User: The target is a Bacteroidota protein containing a secretion system C-terminal sorting domain, and the binder is a nanobody.

Target sequence: MSLGNVKLSAHADLPSIGIVDLGPTFSINPNPVSGTFFYVNLNFTEAQYPEAVIVINDILGKVVFSYTIRKSDYATSQIRVDLSDVMLDKGIYFLQIKSGDATKTLKLAIR

Starting nanobody: DVQLVESGGGLVQPGGSLRLSCAASESNFRYDNMAWYRQGPGEQRELVAVITFQGNTNYADSVKGRFTISRDNAKNMVYLLMSNLRPEDTAVYYCNRNRNSPWGQGTQVTVSS

Which site is involved?

Reply: The modelled site centers on target strand residues V64 to T68 and I79 to D82, with V63, R70, D85 and M87 around them. All structures and binding effects here are predicted by computation rather than measured. Numbering is sequential along each chain, not by an antibody scheme. Each mutant is compared with the template, the best design so far.

User: What does Q54→F do in CDR2?

Reply: The starting nanobody has no reliable placement on the target, so Q54 has no assignable partners. The mutant ranks worse and is dropped. Its placement is also uncertain, leaving no structural explanation.

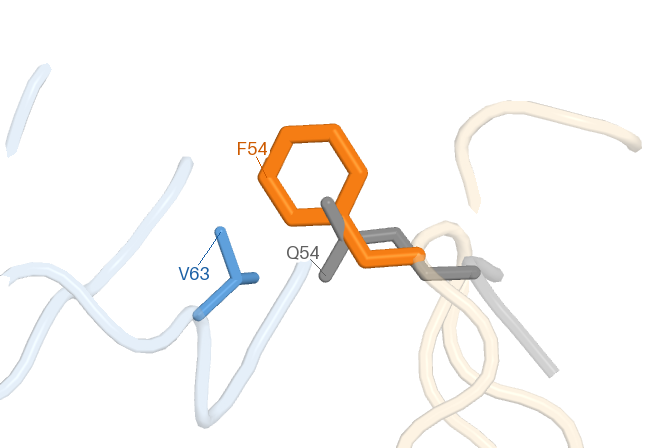
Q54→F near target V63, with the old side chain gray, the new one orange and the target blue. Throughout, dashed lines are the polar contacts of just the one model drawn; the text goes by what most predictions agree on, which may be fewer bonds.

User: And D32→N in CDR1 with N58→P in CDR2?

Reply: Neither original residue has defined contacts. Predicted affinity is lower, so the template stays. Without a dependable complex, the cause is unclear.

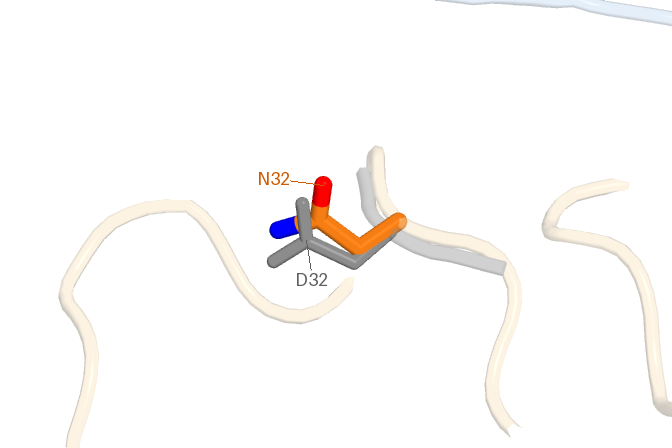
D32→N, with no target residue close enough to draw.

User: What about S27→G with D32→F, both in CDR1?

Reply: Again, the original partners are unknown. The pair is computed to be unfavorable and is discarded, with no settled binding mode to interpret.

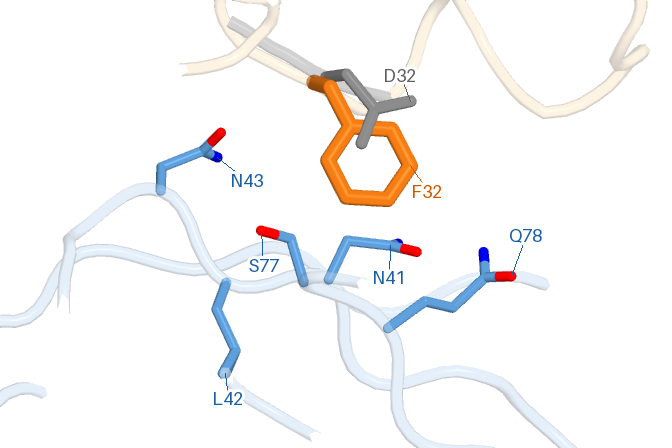
D32→F with target N41, L42, N43, S77 and Q78.

User: How does N33→T in CDR1 fare with R99→L in CDR3?

Reply: N33 and R99 likewise lack defined partners. This mutant ranks far better and becomes the template. A credible interface appears: binder T33 rests against target F65 and hydrogen-bonds with S66 through backbone and side chain. Binder L99 lies against target F65, Y67, V81 and D85, while its backbone bonds to R70. Threonine may favor strand-like pairing, and leucine may suit the largely nonpolar patch, but their contributions cannot be separated.

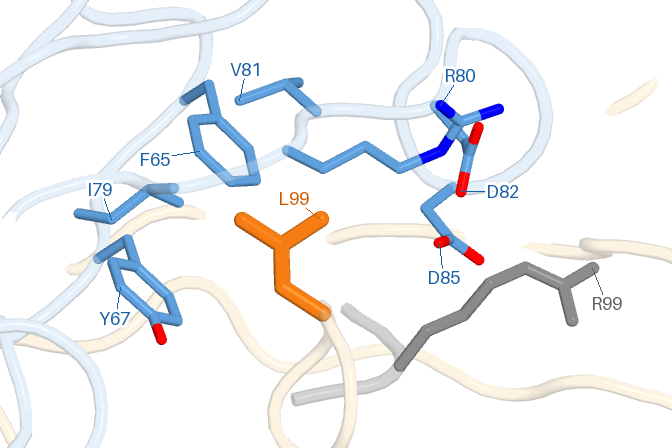
R99→L with target F65, Y67, V81, D82 and D85.

User: What does D32→N do alone?

Reply: Binder D32 hydrogen-bonds to the backbone and side chain of target T68. Predicted affinity is much lower, so aspartate stays. Asparagine keeps those bonds, which therefore do not explain the drop. Losing negative charge in the vicinity of target R70 may matter.

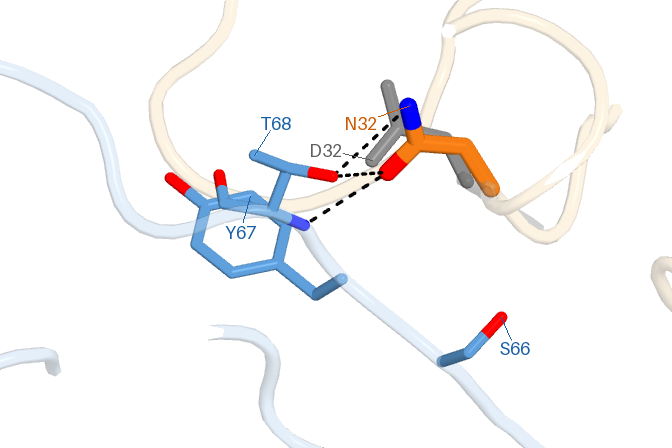
D32→N with target S66, Y67 and T68.

User: And L99→F?

Reply: Binder L99 covers target F65, Y67, V81 and D85. The substitution is predicted to diminish binding greatly and is not kept. The nanobody loses its reliable placement, perhaps because the rigid, larger ring fits poorly there.

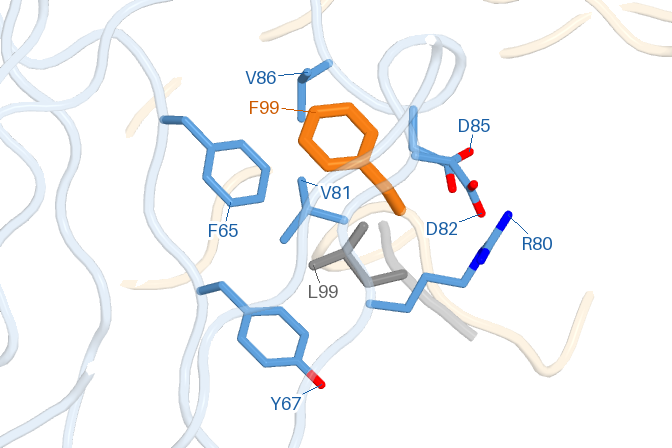
L99→F with target F65, Y67, V81 and D85.

User: What happens with V50→I in CDR2?

Reply: Binder V50 sits against target M87. The mutant ranks far worse, so valine remains. No trustworthy complex emerges, suggesting that this position has little room for even one more carbon.

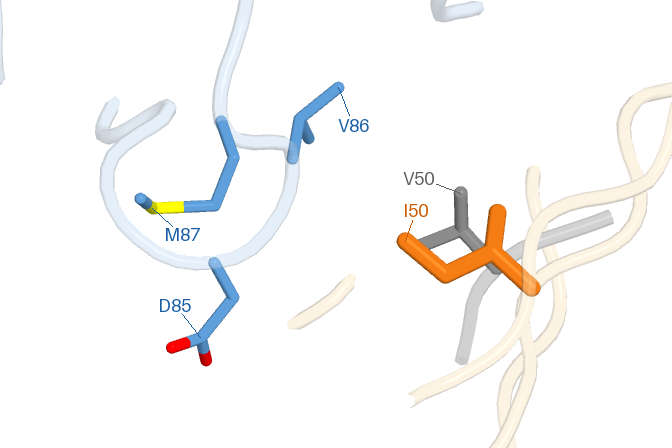
V50→I with target D85, V86 and M87.

User: How about Y31→L in CDR1?

Reply: Binder Y31 hydrogen-bonds to target S66 through its backbone. The substitution is predicted to boost binding and joins the template. L31 keeps that bond, while binder L99 loses contact with target D85. These contacts do not explain the gain, though a smaller side chain might help the loop settle.

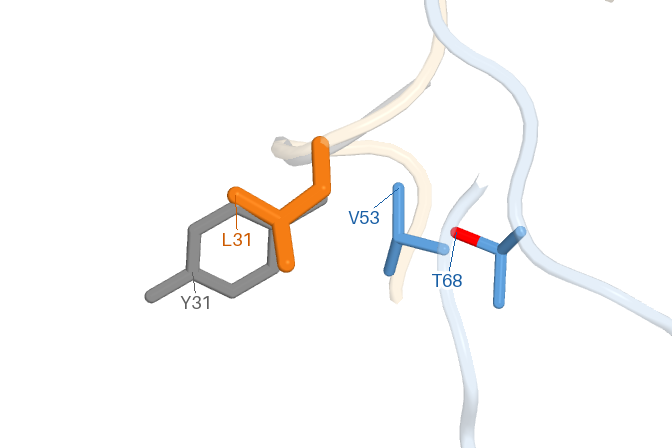
Y31→L with target V53 and T68.

User: What of Y59→I in CDR2 with R97→W in CDR3?

Reply: Binder Y59 grazes target M87, and binder R97 lies near the similarly charged target R70. The pair is computed to be strongly unfavorable and is dropped. I59 still grazes M87, and W97 only brushes R70. Binder D32 gains a salt bridge to R70, but binder F53 loses its packing against target V63. Relieving charge repulsion apparently cannot offset the pair's costs.

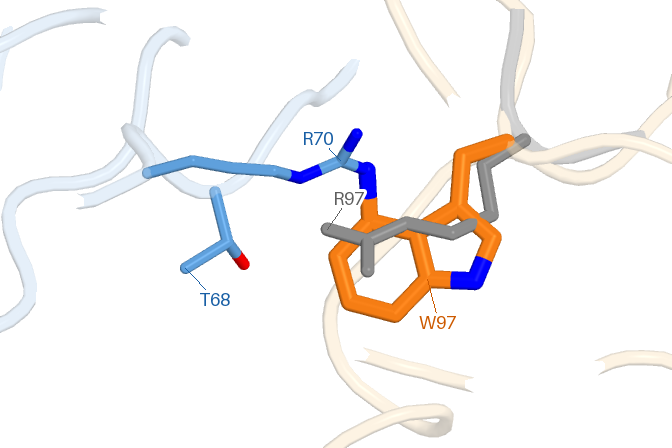
R97→W with target T68 and R70.

User: And D32→Y with V50→L?

Reply: Binder D32 bonds to target T68, and binder V50 contacts target M87. Predicted affinity is far lower, leaving the template unchanged. The binding mode becomes uncertain. Lost charge or added bulk could contribute, consistent with the single substitutions at these positions.

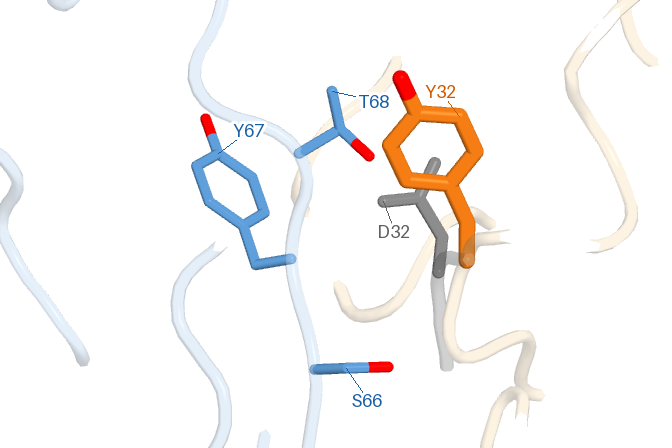
D32→Y with target S66, Y67 and T68.

User: What does Y59→D with L99→R do?

Reply: Binder Y59 skims target M87, while binder L99 lies against target F65, Y67 and V81. The pair is predicted to boost binding greatly, and both substitutions enter the template. D59 still hardly reaches M87, but the restored R99 forms salt bridges with target D82 and D85.

Elsewhere, binder V2 and N28 gain contacts with target R70, and binder Y37 packs against D85. Binder T33 loses a hydrogen bond to target S66, and binder V50 and T52 lose packing against target M87 and V63, respectively. Charge pairing plausibly drives the gain, although neither substitution is isolated. The starting nanobody also has R99, so arginine alone seems insufficient.

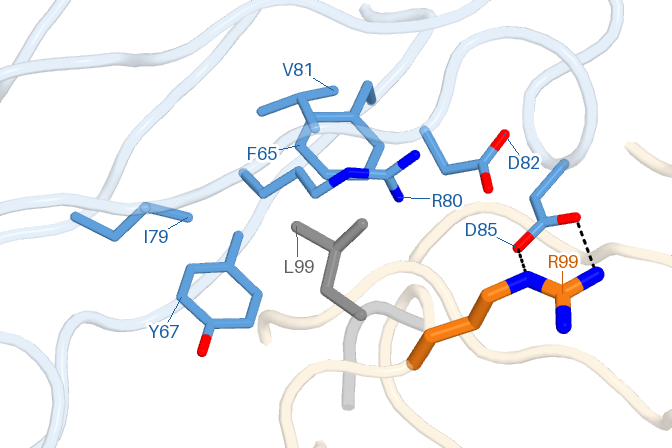
L99→R with target F65, Y67, V81, D82 and D85.

User: How do Q54→L and the CDR3 substitution N98→G fare together?

Reply: Binder Q54 scarcely contacts target V63. Binder N98 rests against target F65 and D82 and bonds to the latter's backbone. This mutant ranks far worse and is set aside. L54 now packs against V63, but G98 merely brushes target D85. Binder R99 loses its D82 salt bridge, and binder V2 and N28 release target R70. Glycine may loosen CDR3 at a cost that new contacts elsewhere cannot repay.

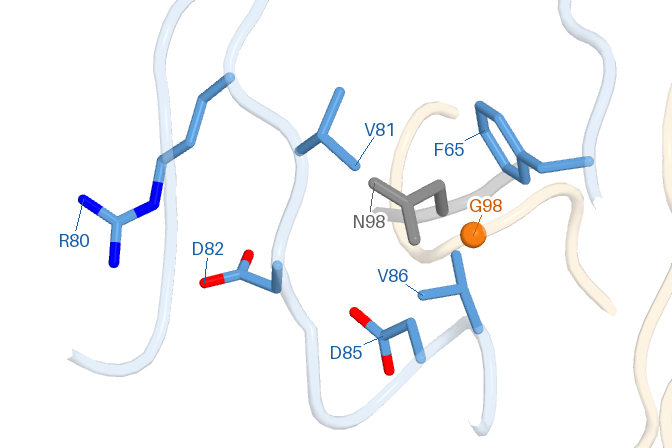
N98→G with target F65, V81, D82 and D85.

User: And Q54→F with R97→G?

Reply: Binder Q54 grazes target V63. In this template, binder R97 packs against target Y67 and hydrogen-bonds to it and to the T68 backbone. The combination is computed to be highly unfavorable and is not retained. No dependable placement remains. Removing arginine's contacts is a plausible cause, but Q54→F also ranks worse alone in the starting nanobody.

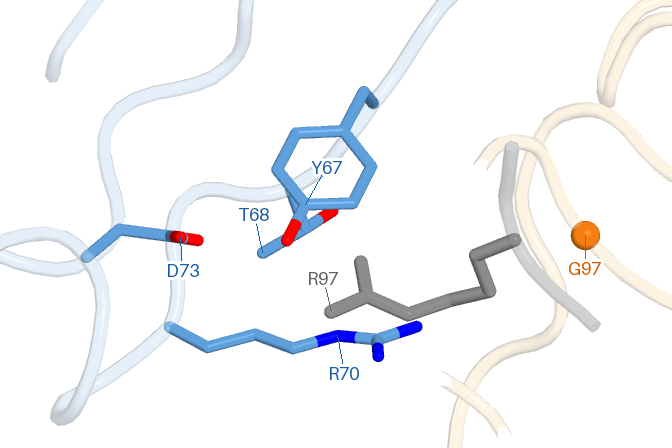
R97→G with target Y67, T68, R70 and D73.

User: What about T33→L with R99→H?

Reply: Binder T33 contacts target F65 and pairs with the S66 backbone, while binder R99 bridges target D82 and D85. Predicted affinity is much lower, so the template holds. The new complex is too uncertain to assign contacts. Leucine lacks threonine's hydroxyl, and histidine is shorter than arginine and mostly neutral, so either could disrupt an anchor.

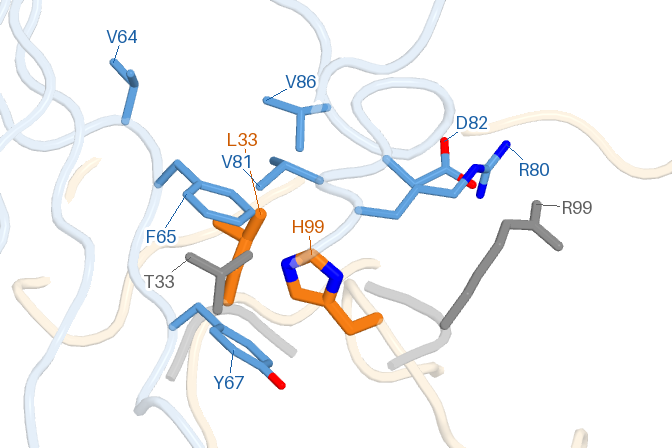
R99→H and T33→L with target V64, F65, Y67 and D82.

User: What does N58→S do?

Reply: Binder N58 lies against target M87. The mutant ranks far worse, and asparagine stays. Serine still contacts M87, so the contacts offer no clear explanation. The longer amide may fit more closely or support the nanobody's local shape.

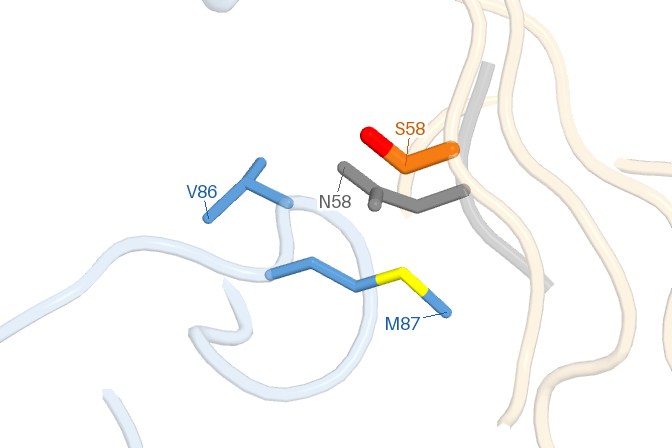
N58→S with target V86 and M87.

User: And R97→H with N100→R in CDR3?

Reply: Binder R97 engages target Y67 and T68. Binder N100 touches Y67 and bonds to the backbone of target R80. The pair is predicted to diminish binding sharply and is dropped. R100 keeps those contacts, adding a hydrogen bond to Y67 and a salt bridge with target D73, but H97 only skims target Y67 and R70. Binder N28 switches from R70 to T68, binder V2 leaves R70, and binder Y37 loses its hydrogen bond to target D85. These losses may outweigh the added salt bridge.

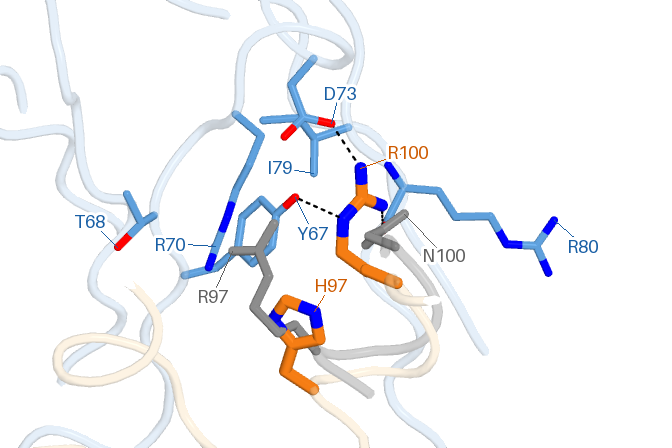
N100→R and R97→H with target Y67, T68, R70, D73 and R80.

User: Which design ranks best overall?

Reply: The template carrying Y31→L, N33→T and Y59→D, with arginine restored at position 99. It ranks far better than the start and has a confidently modelled interface.

Final sequence: DVQLVESGGGLVQPGGSLRLSCAASESNFRLDTMAWYRQGPGEQRELVAVITFQGNTNDADSVKGRFTISRDNAKNMVYLLMSNLRPEDTAVYYCNRNRNSPWGQGTQVTVSS

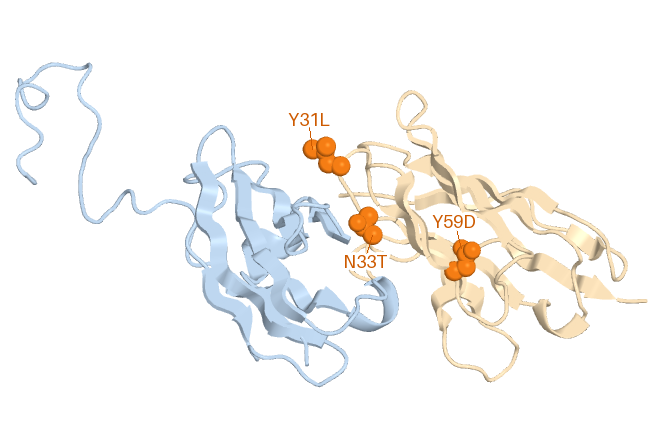
The whole final complex, with the target pale blue, the binder pale orange and side chains differing from the start as orange spheres.

User: What does this target want from a binder?

Reply: The predictions favor a CDR1 that follows the target strand from F65 to T68. That means threonine at binder position 33 for packing and hydrogen bonding, and aspartate at 32 for bonds to target T68 and a salt bridge with R70. Leucine is preferred to tyrosine at binder position 31.

In CDR3, they favor long or polar side chains: R97 against target Y67 and T68, N98 against target F65 and D82, and R99 bridging target D82 and D85. Binder N100 holds the target's R80 backbone. Around these, binder F53 covers target V63, binder Y37 meets target D85, and binder L47 and N58 contact target M87. The role of binder D59 remains unresolved.

The predictions argue against neutralizing binder D32, enlarging V50, shortening N58 or placing phenylalanine at 99. Replacing binder R97 or N98 also looks costly, though that evidence comes only from paired substitutions.